A phenylalanine on a helix of the target, a nucleotidyltransferase domain-containing protein from the DPANN group, touches more residues of the starting minibinder than any other part of the site. Because the structures are models, every effect on binding described here is a prediction, not a measurement.

Target: MNLDRNVDRLVNQLKRDKSVLAVYLFGSHGTRRETPLSDVDICVFTKTTTKSDILNIKSFGSDKFDISLFDTLPIYLKSEVFKGKPLFVRDRYFIAEKFAQSFRQYQDFKKYERGFWDAARKKALA

Starting binder: SEHRKYQIEILKEILKLVEEIVDEDDEDDRELLKLVKELIEIAESDDEDESEEEIEQKIYDVVRKVQDILLKRAKGGDDTVLKIIELIMKLF

That residue, Phe103, shares a surface with the target's Ala96, Phe99 and Ala100, bordered by Arg92, Tyr93 and Arg104. The 92-residue binder meets it with helices 3 and 4 and a terminal loop. Each variant is built on and compared with the template, the best design so far.

Variant 1 combines Y6N, E86R and F92N. The binder's Tyr6 has no lasting target contact, Glu86 forms a salt bridge with the target's Arg92, and the terminal Phe92 rests on the target's Phe103. It ranks worse. Asn92 adds contacts with the target's Tyr106 and Gln107, and Arg86 finds the backbone of the target's Gly84, but these may not repay the lost salt bridge and aromatic ring.

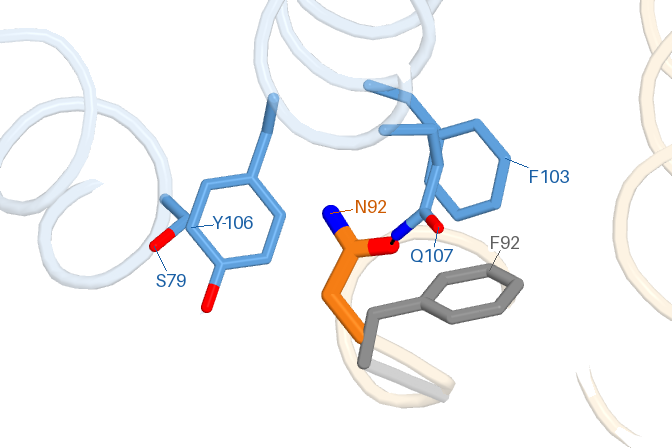
F92N near the target's Phe103, Tyr106 and Gln107, with the old binder overlaid on the new pose (old side chain gray, new orange, target residues blue). Each close-up shows one of several predicted models, with close polar atoms joined by dashes; a bond that most other predictions lack is treated as absent in the text.

Variant 2 pairs L71I, where the helix 3 leucine covers the target's Tyr93, Ala96 and Glu97, with F92Y, beside the target's Phe103. The ranking is essentially unchanged. Ile71 also reaches the target's Ala100, while Tyr92 adds the target's Ser79 and Lys83 and a hydrogen bond to the Phe103 backbone. Both swaps largely preserve size and character, which may explain the tie.

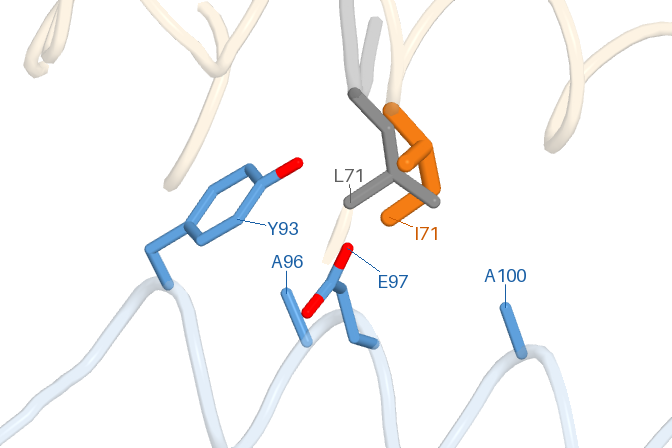
L71I with the target's Tyr93, Ala96, Glu97 and Ala100.

Variant 3 makes Y60S and A74M on helix 3, where Tyr60 lies against the target's Phe103 and Gln107, and Ala74 against its Tyr93. It comes out level in the prediction. Ser60 only grazes those partners, and the binder's Glu53 loses its salt bridge to the target's Arg114. Met74 extends to the target's Glu97, and new packing elsewhere may offset the losses.

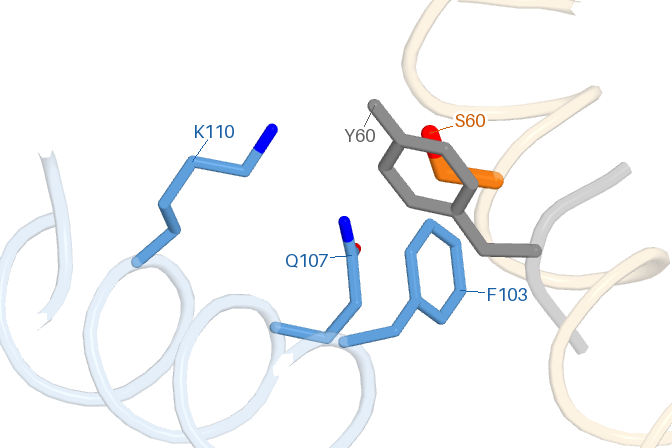
Y60S with the target's Phe103, Gln107 and Lys110.

Variant 4 carries R64A, D79E and L82R. The binder's Arg64 contacts the target's Phe103 and Arg104; on helix 4, Asp79 pairs with the target's Arg92 and Leu82 leans on it. The variant is expected to be a much weaker binder. No reliable pose emerges, and the three swaps cannot be separated here.

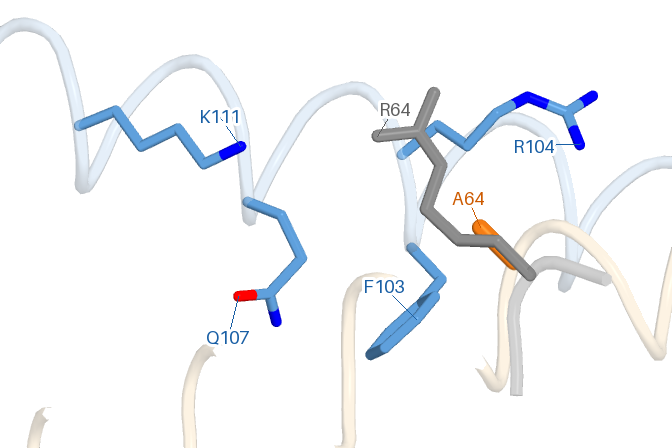
R64A with the target's Phe103, Arg104, Gln107 and Lys111.

Variant 5 combines Y6H, away from the interface, with L82K and F92L, whose original residues touch the target's Arg92 and Phe103, respectively. It comes out far behind in the prediction. The model cannot place the binder with confidence; a lysine beside the positively charged Arg92 is one plausible cause.

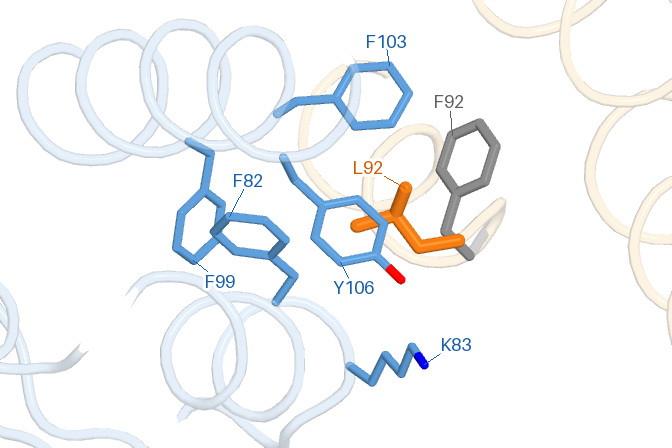
F92L with the target's Phe82, Lys83, Phe99, Phe103 and Tyr106.

Variant 6 joins V63I, at a helix 3 contact with the target's Phe103, to E86R, at a salt bridge with the target's Arg92. This pair is computed to be unfavorable. Ile63 keeps its contact, while Arg86 turns toward the target's Gly84 and Pro86. Both variants containing E86R fall behind, suggesting that an acid suits this position better.

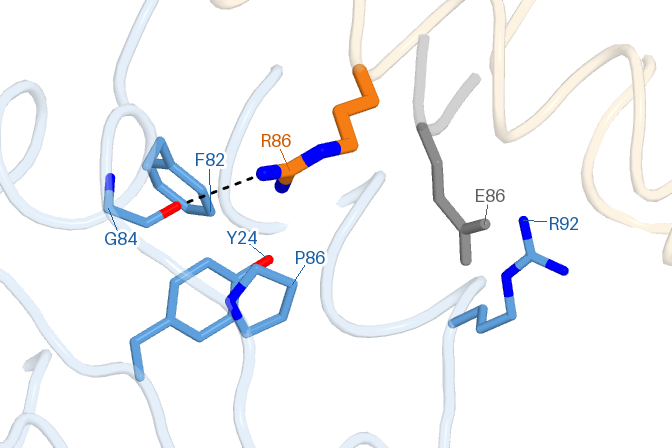
E86R with the target's Tyr24, Gly84, Pro86 and Arg92.

Variant 7 makes L82R alone, replacing the leucine that lies against the target's Arg92. It ranks far worse. Its pose is uncertain, as in variants 4 and 5, which also put a positive charge here. Repulsion from Arg92, along with lost nonpolar packing, could account for all three.

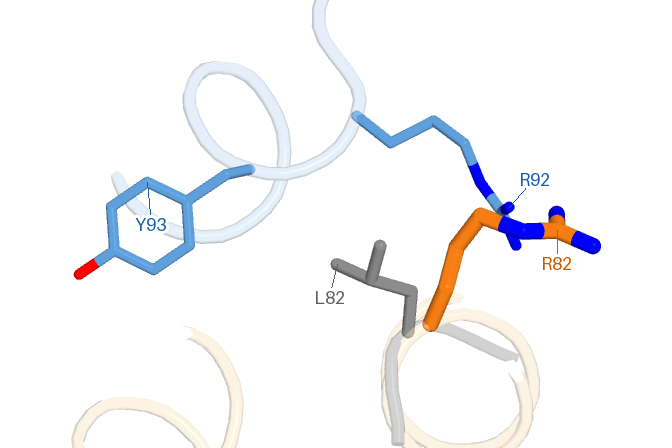
L82R, overlaid on the earlier pose, with the target's Arg92 and Tyr93.

Variant 8 brings together Q67E, D79T and K83E. The binder's Gln67 sits on the target's Ala100 and Phe103, Asp79 pairs with the target's Arg92, and the binder's Lys83 only brushes that arginine. The set is computed to be strongly unfavorable. Glu67 gains a salt bridge to the target's Arg104 but gives up its packing, and neither Thr79 nor Glu83 engages Arg92 appreciably. A charge over the nonpolar patch and the lost Asp79 bridge may both contribute.

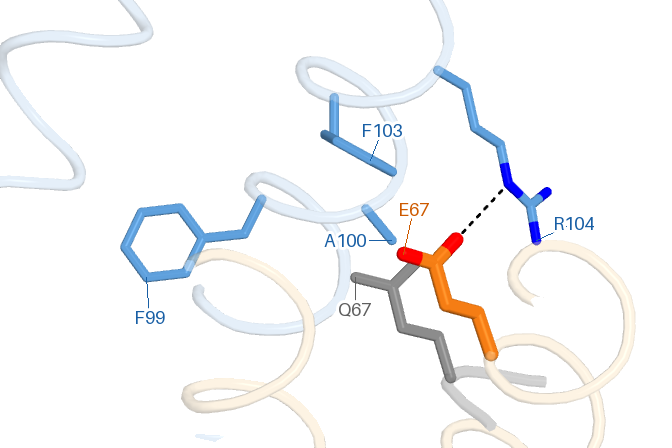
Q67E with the target's Phe99, Ala100, Phe103 and Arg104.

Variant 9 makes I88A and F92M, where the binder's Ile88 contacts the target's Phe99 and the terminal phenylalanine contacts Phe103. It comes out ahead in the prediction and becomes the template. Ala88 hardly reaches Phe99, but Met92 spreads across the target's Ser79, Lys83, Phe99, Phe103 and Tyr106. The smaller alanine may make room for the flexible methionine, although neither swap is tested alone.

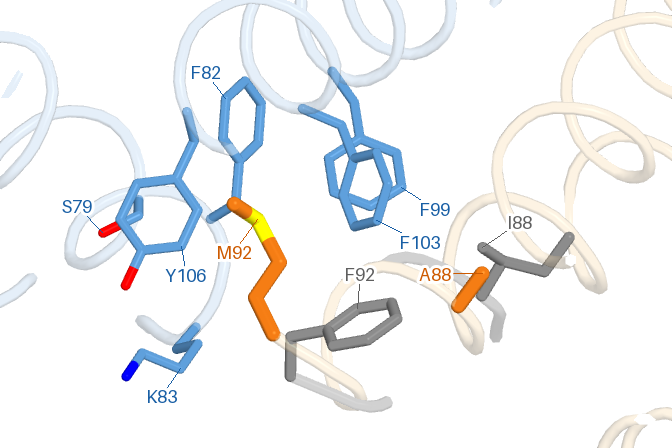
F92M and I88A with the target's Phe82, Lys83, Phe99, Phe103 and Tyr106.

Variant 10 introduces V63N and L71Y on helix 3, where Val63 touches the target's Phe103 and Leu71 its Ala96 and Glu97. A much weaker binder is expected. No dependable pose is found. Asparagine may be too polar for the aromatic ring, or tyrosine too bulky for its slot.

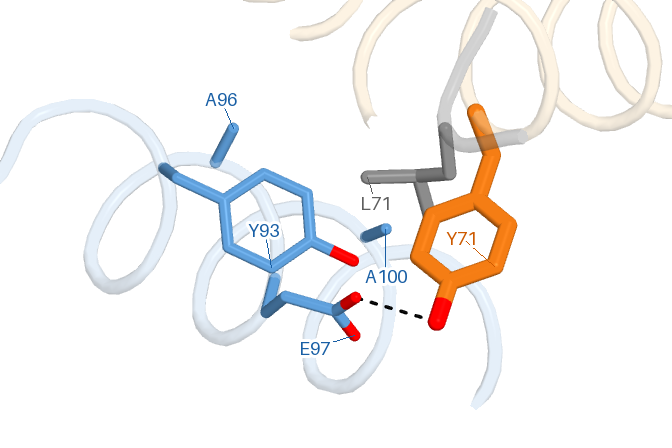
L71Y with the target's Tyr93, Ala96, Glu97 and Ala100.

Variant 11 has the single swap Q67L, at the glutamine over the target's Ala100 and Phe103. It is expected to be a stronger binder and takes over as the template. Leu67 keeps both contacts and adds the target's Phe99. A hydrocarbon side chain probably suits this patch because it buries no polar group, unlike glutamine or glutamate.

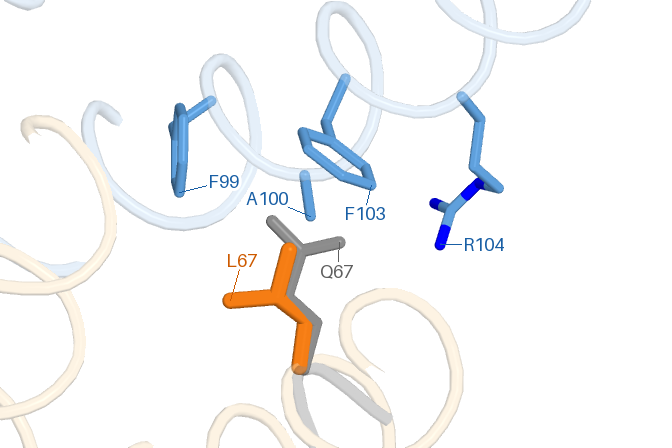
Q67L with the target's Phe99, Ala100, Phe103 and Arg104.

Variant 12 tests A74M by itself, at the alanine facing the target's Tyr93. It ranks worse. Met74 adds the target's Ala96 and Glu97, but the binder's Leu71 loses Ala96 and Lys75 loses Tyr93. The longer side chain appears to displace its neighbors, a cost that may have been masked in variant 3.

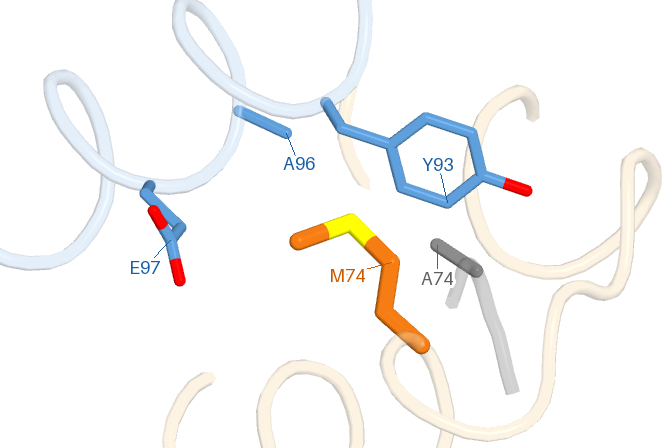
A74M with the target's Tyr93, Ala96 and Glu97.

Variant 13 combines D61L, at a helix 3 aspartate with no persistent contact in this template, and E86D, at the glutamate paired with the target's Arg92. It falls far behind in the prediction. Leu61 only skims the target's Gln107 and Asp86 retains the salt bridge, so the contacts do not explain the drop.

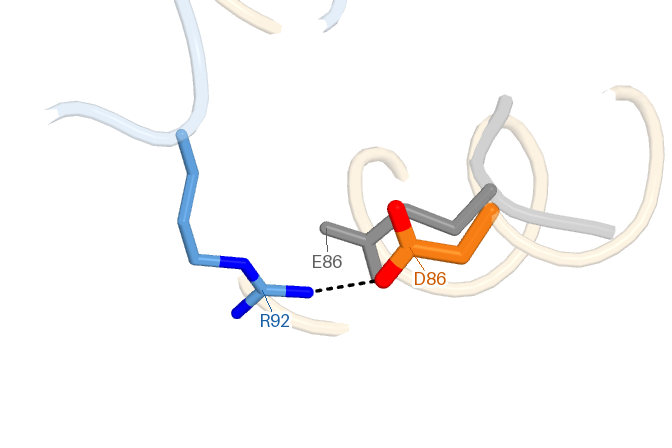
E86D with the target's Arg92.

Variant 14 makes L71K and K75R. The binder's Leu71 now spans the target's Tyr93, Ala96, Glu97 and Ala100, and Lys75 lies along Tyr93. The pair ranks far worse. The model settles on no clear pose. Since K75R preserves charge, the likelier cause is placing a charged lysine over the two target alanines.

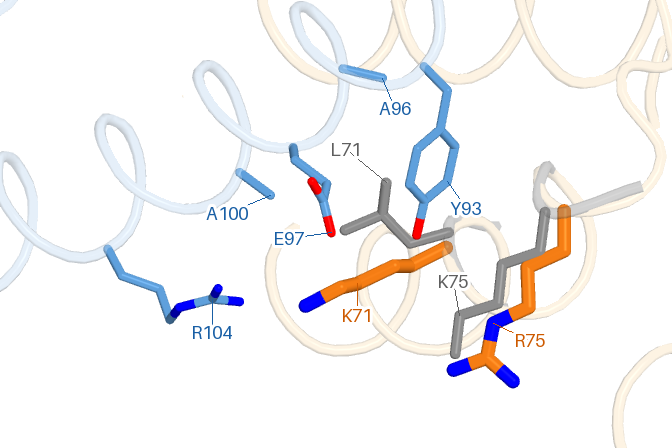
L71K and K75R, overlaid on the earlier pose, with the target's Tyr93, Ala96, Glu97, Ala100 and Arg104.

Variant 15 carries L67Q, D68N and M89L. The binder's Leu67 covers the target's Phe99, Ala100 and Phe103, Asp68 pairs with the target's Arg104, and Met89 touches the target's Phe82 and Phe99. The combination is computed to be highly unfavorable. Gln67 and Leu89 keep the same partners, while Asn68 makes only a hydrogen bond to Arg104. Undoing Q67L probably contributes, and the lost salt bridge may add to it.

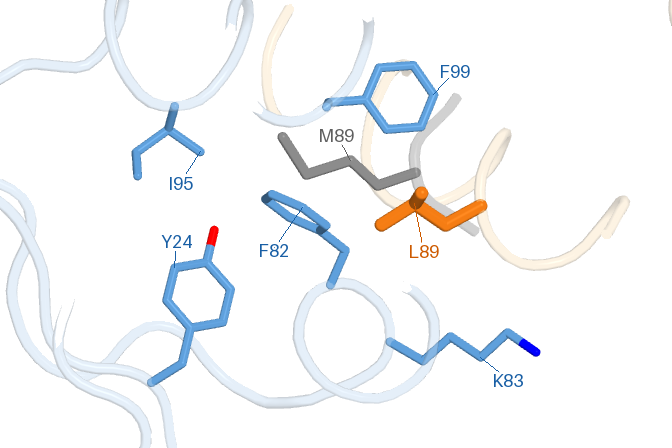
M89L with the target's Tyr24, Phe82, Lys83, Ile95 and Phe99.

Variant 16 combines Y60M, V63I and K90Q. The binder's Tyr60 and Val63 both meet the target's Phe103, Tyr60 also touches Gln107, and Lys90 has no regular partner. It ranks better and is adopted as the template. Met60 and Ile63 keep the same contacts, and Gln90 lightly brushes the target's Phe82, Lys83 and Gly84. A closer fit around Phe103 or one less positive charge could be responsible, but no swap is isolated.

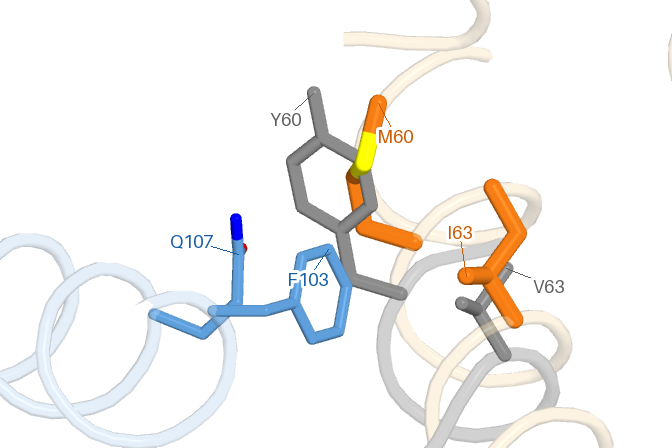
Y60M and V63I with the target's Phe103 and Gln107.

Variant 17 makes E54D, shortening a helix 3 glutamate that has no stable target contact. The prediction is about the same, and the template stands. Asp54 forms a salt bridge with the target's Arg114, which probably adds little at the edge of the interface.

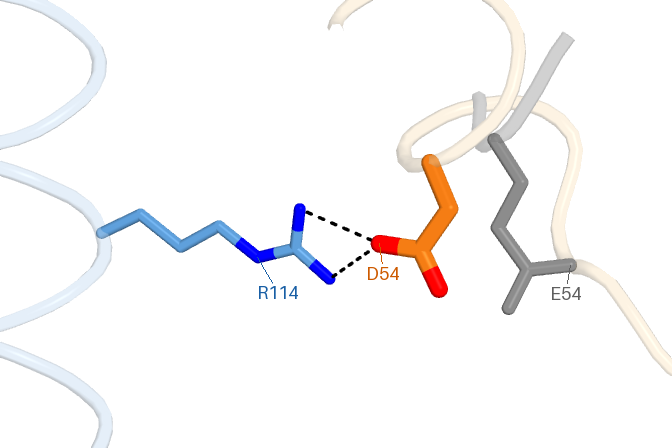
E54D with the target's Arg114.

The best design overall is variant 16, carrying Y60M, V63I, Q67L, I88A, K90Q and F92M. It ranks far better than the starting binder, and its interface is predicted with confidence.

Final binder: SEHRKYQIEILKEILKLVEEIVDEDDEDDRELLKLVKELIEIAESDDEDESEEEIEQKIMDVIRKVLDILLKRAKGGDDTVLKIIELAMQLM

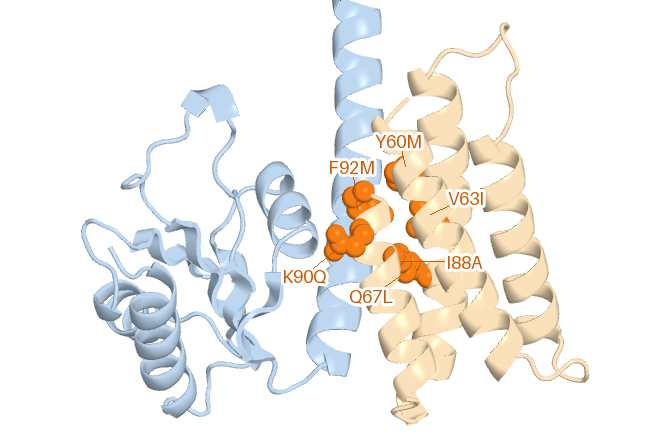
The final complex, with the target pale blue, the binder pale orange and side chains that differ from the start as orange spheres.

The predictions favor a nonpolar center on the binder: Met60, Ile63, Leu67 and Met92 around the target's Phe103, with Leu67, Met89 and Met92 covering Phe99. Leucine at 67 has the most direct support. Further along, the binder is best served by leucine or isoleucine at 71, a small residue at 74 and leucine at 82, against the target's Ala96, Tyr93 and Arg92. Acids belong at the border, with the binder's Asp79 and Glu86 facing the target's Arg92, Asp68 facing Arg104, and Glu53 and Asp61 reaching Arg114 and Lys111. The predictions most clearly disfavor a positive charge at binder position 82 and, less directly, one at 86, polar side chains at 63 or 67, and bulk or charge at 71. Extra contacts alone are not expected to help, especially when they displace existing packing.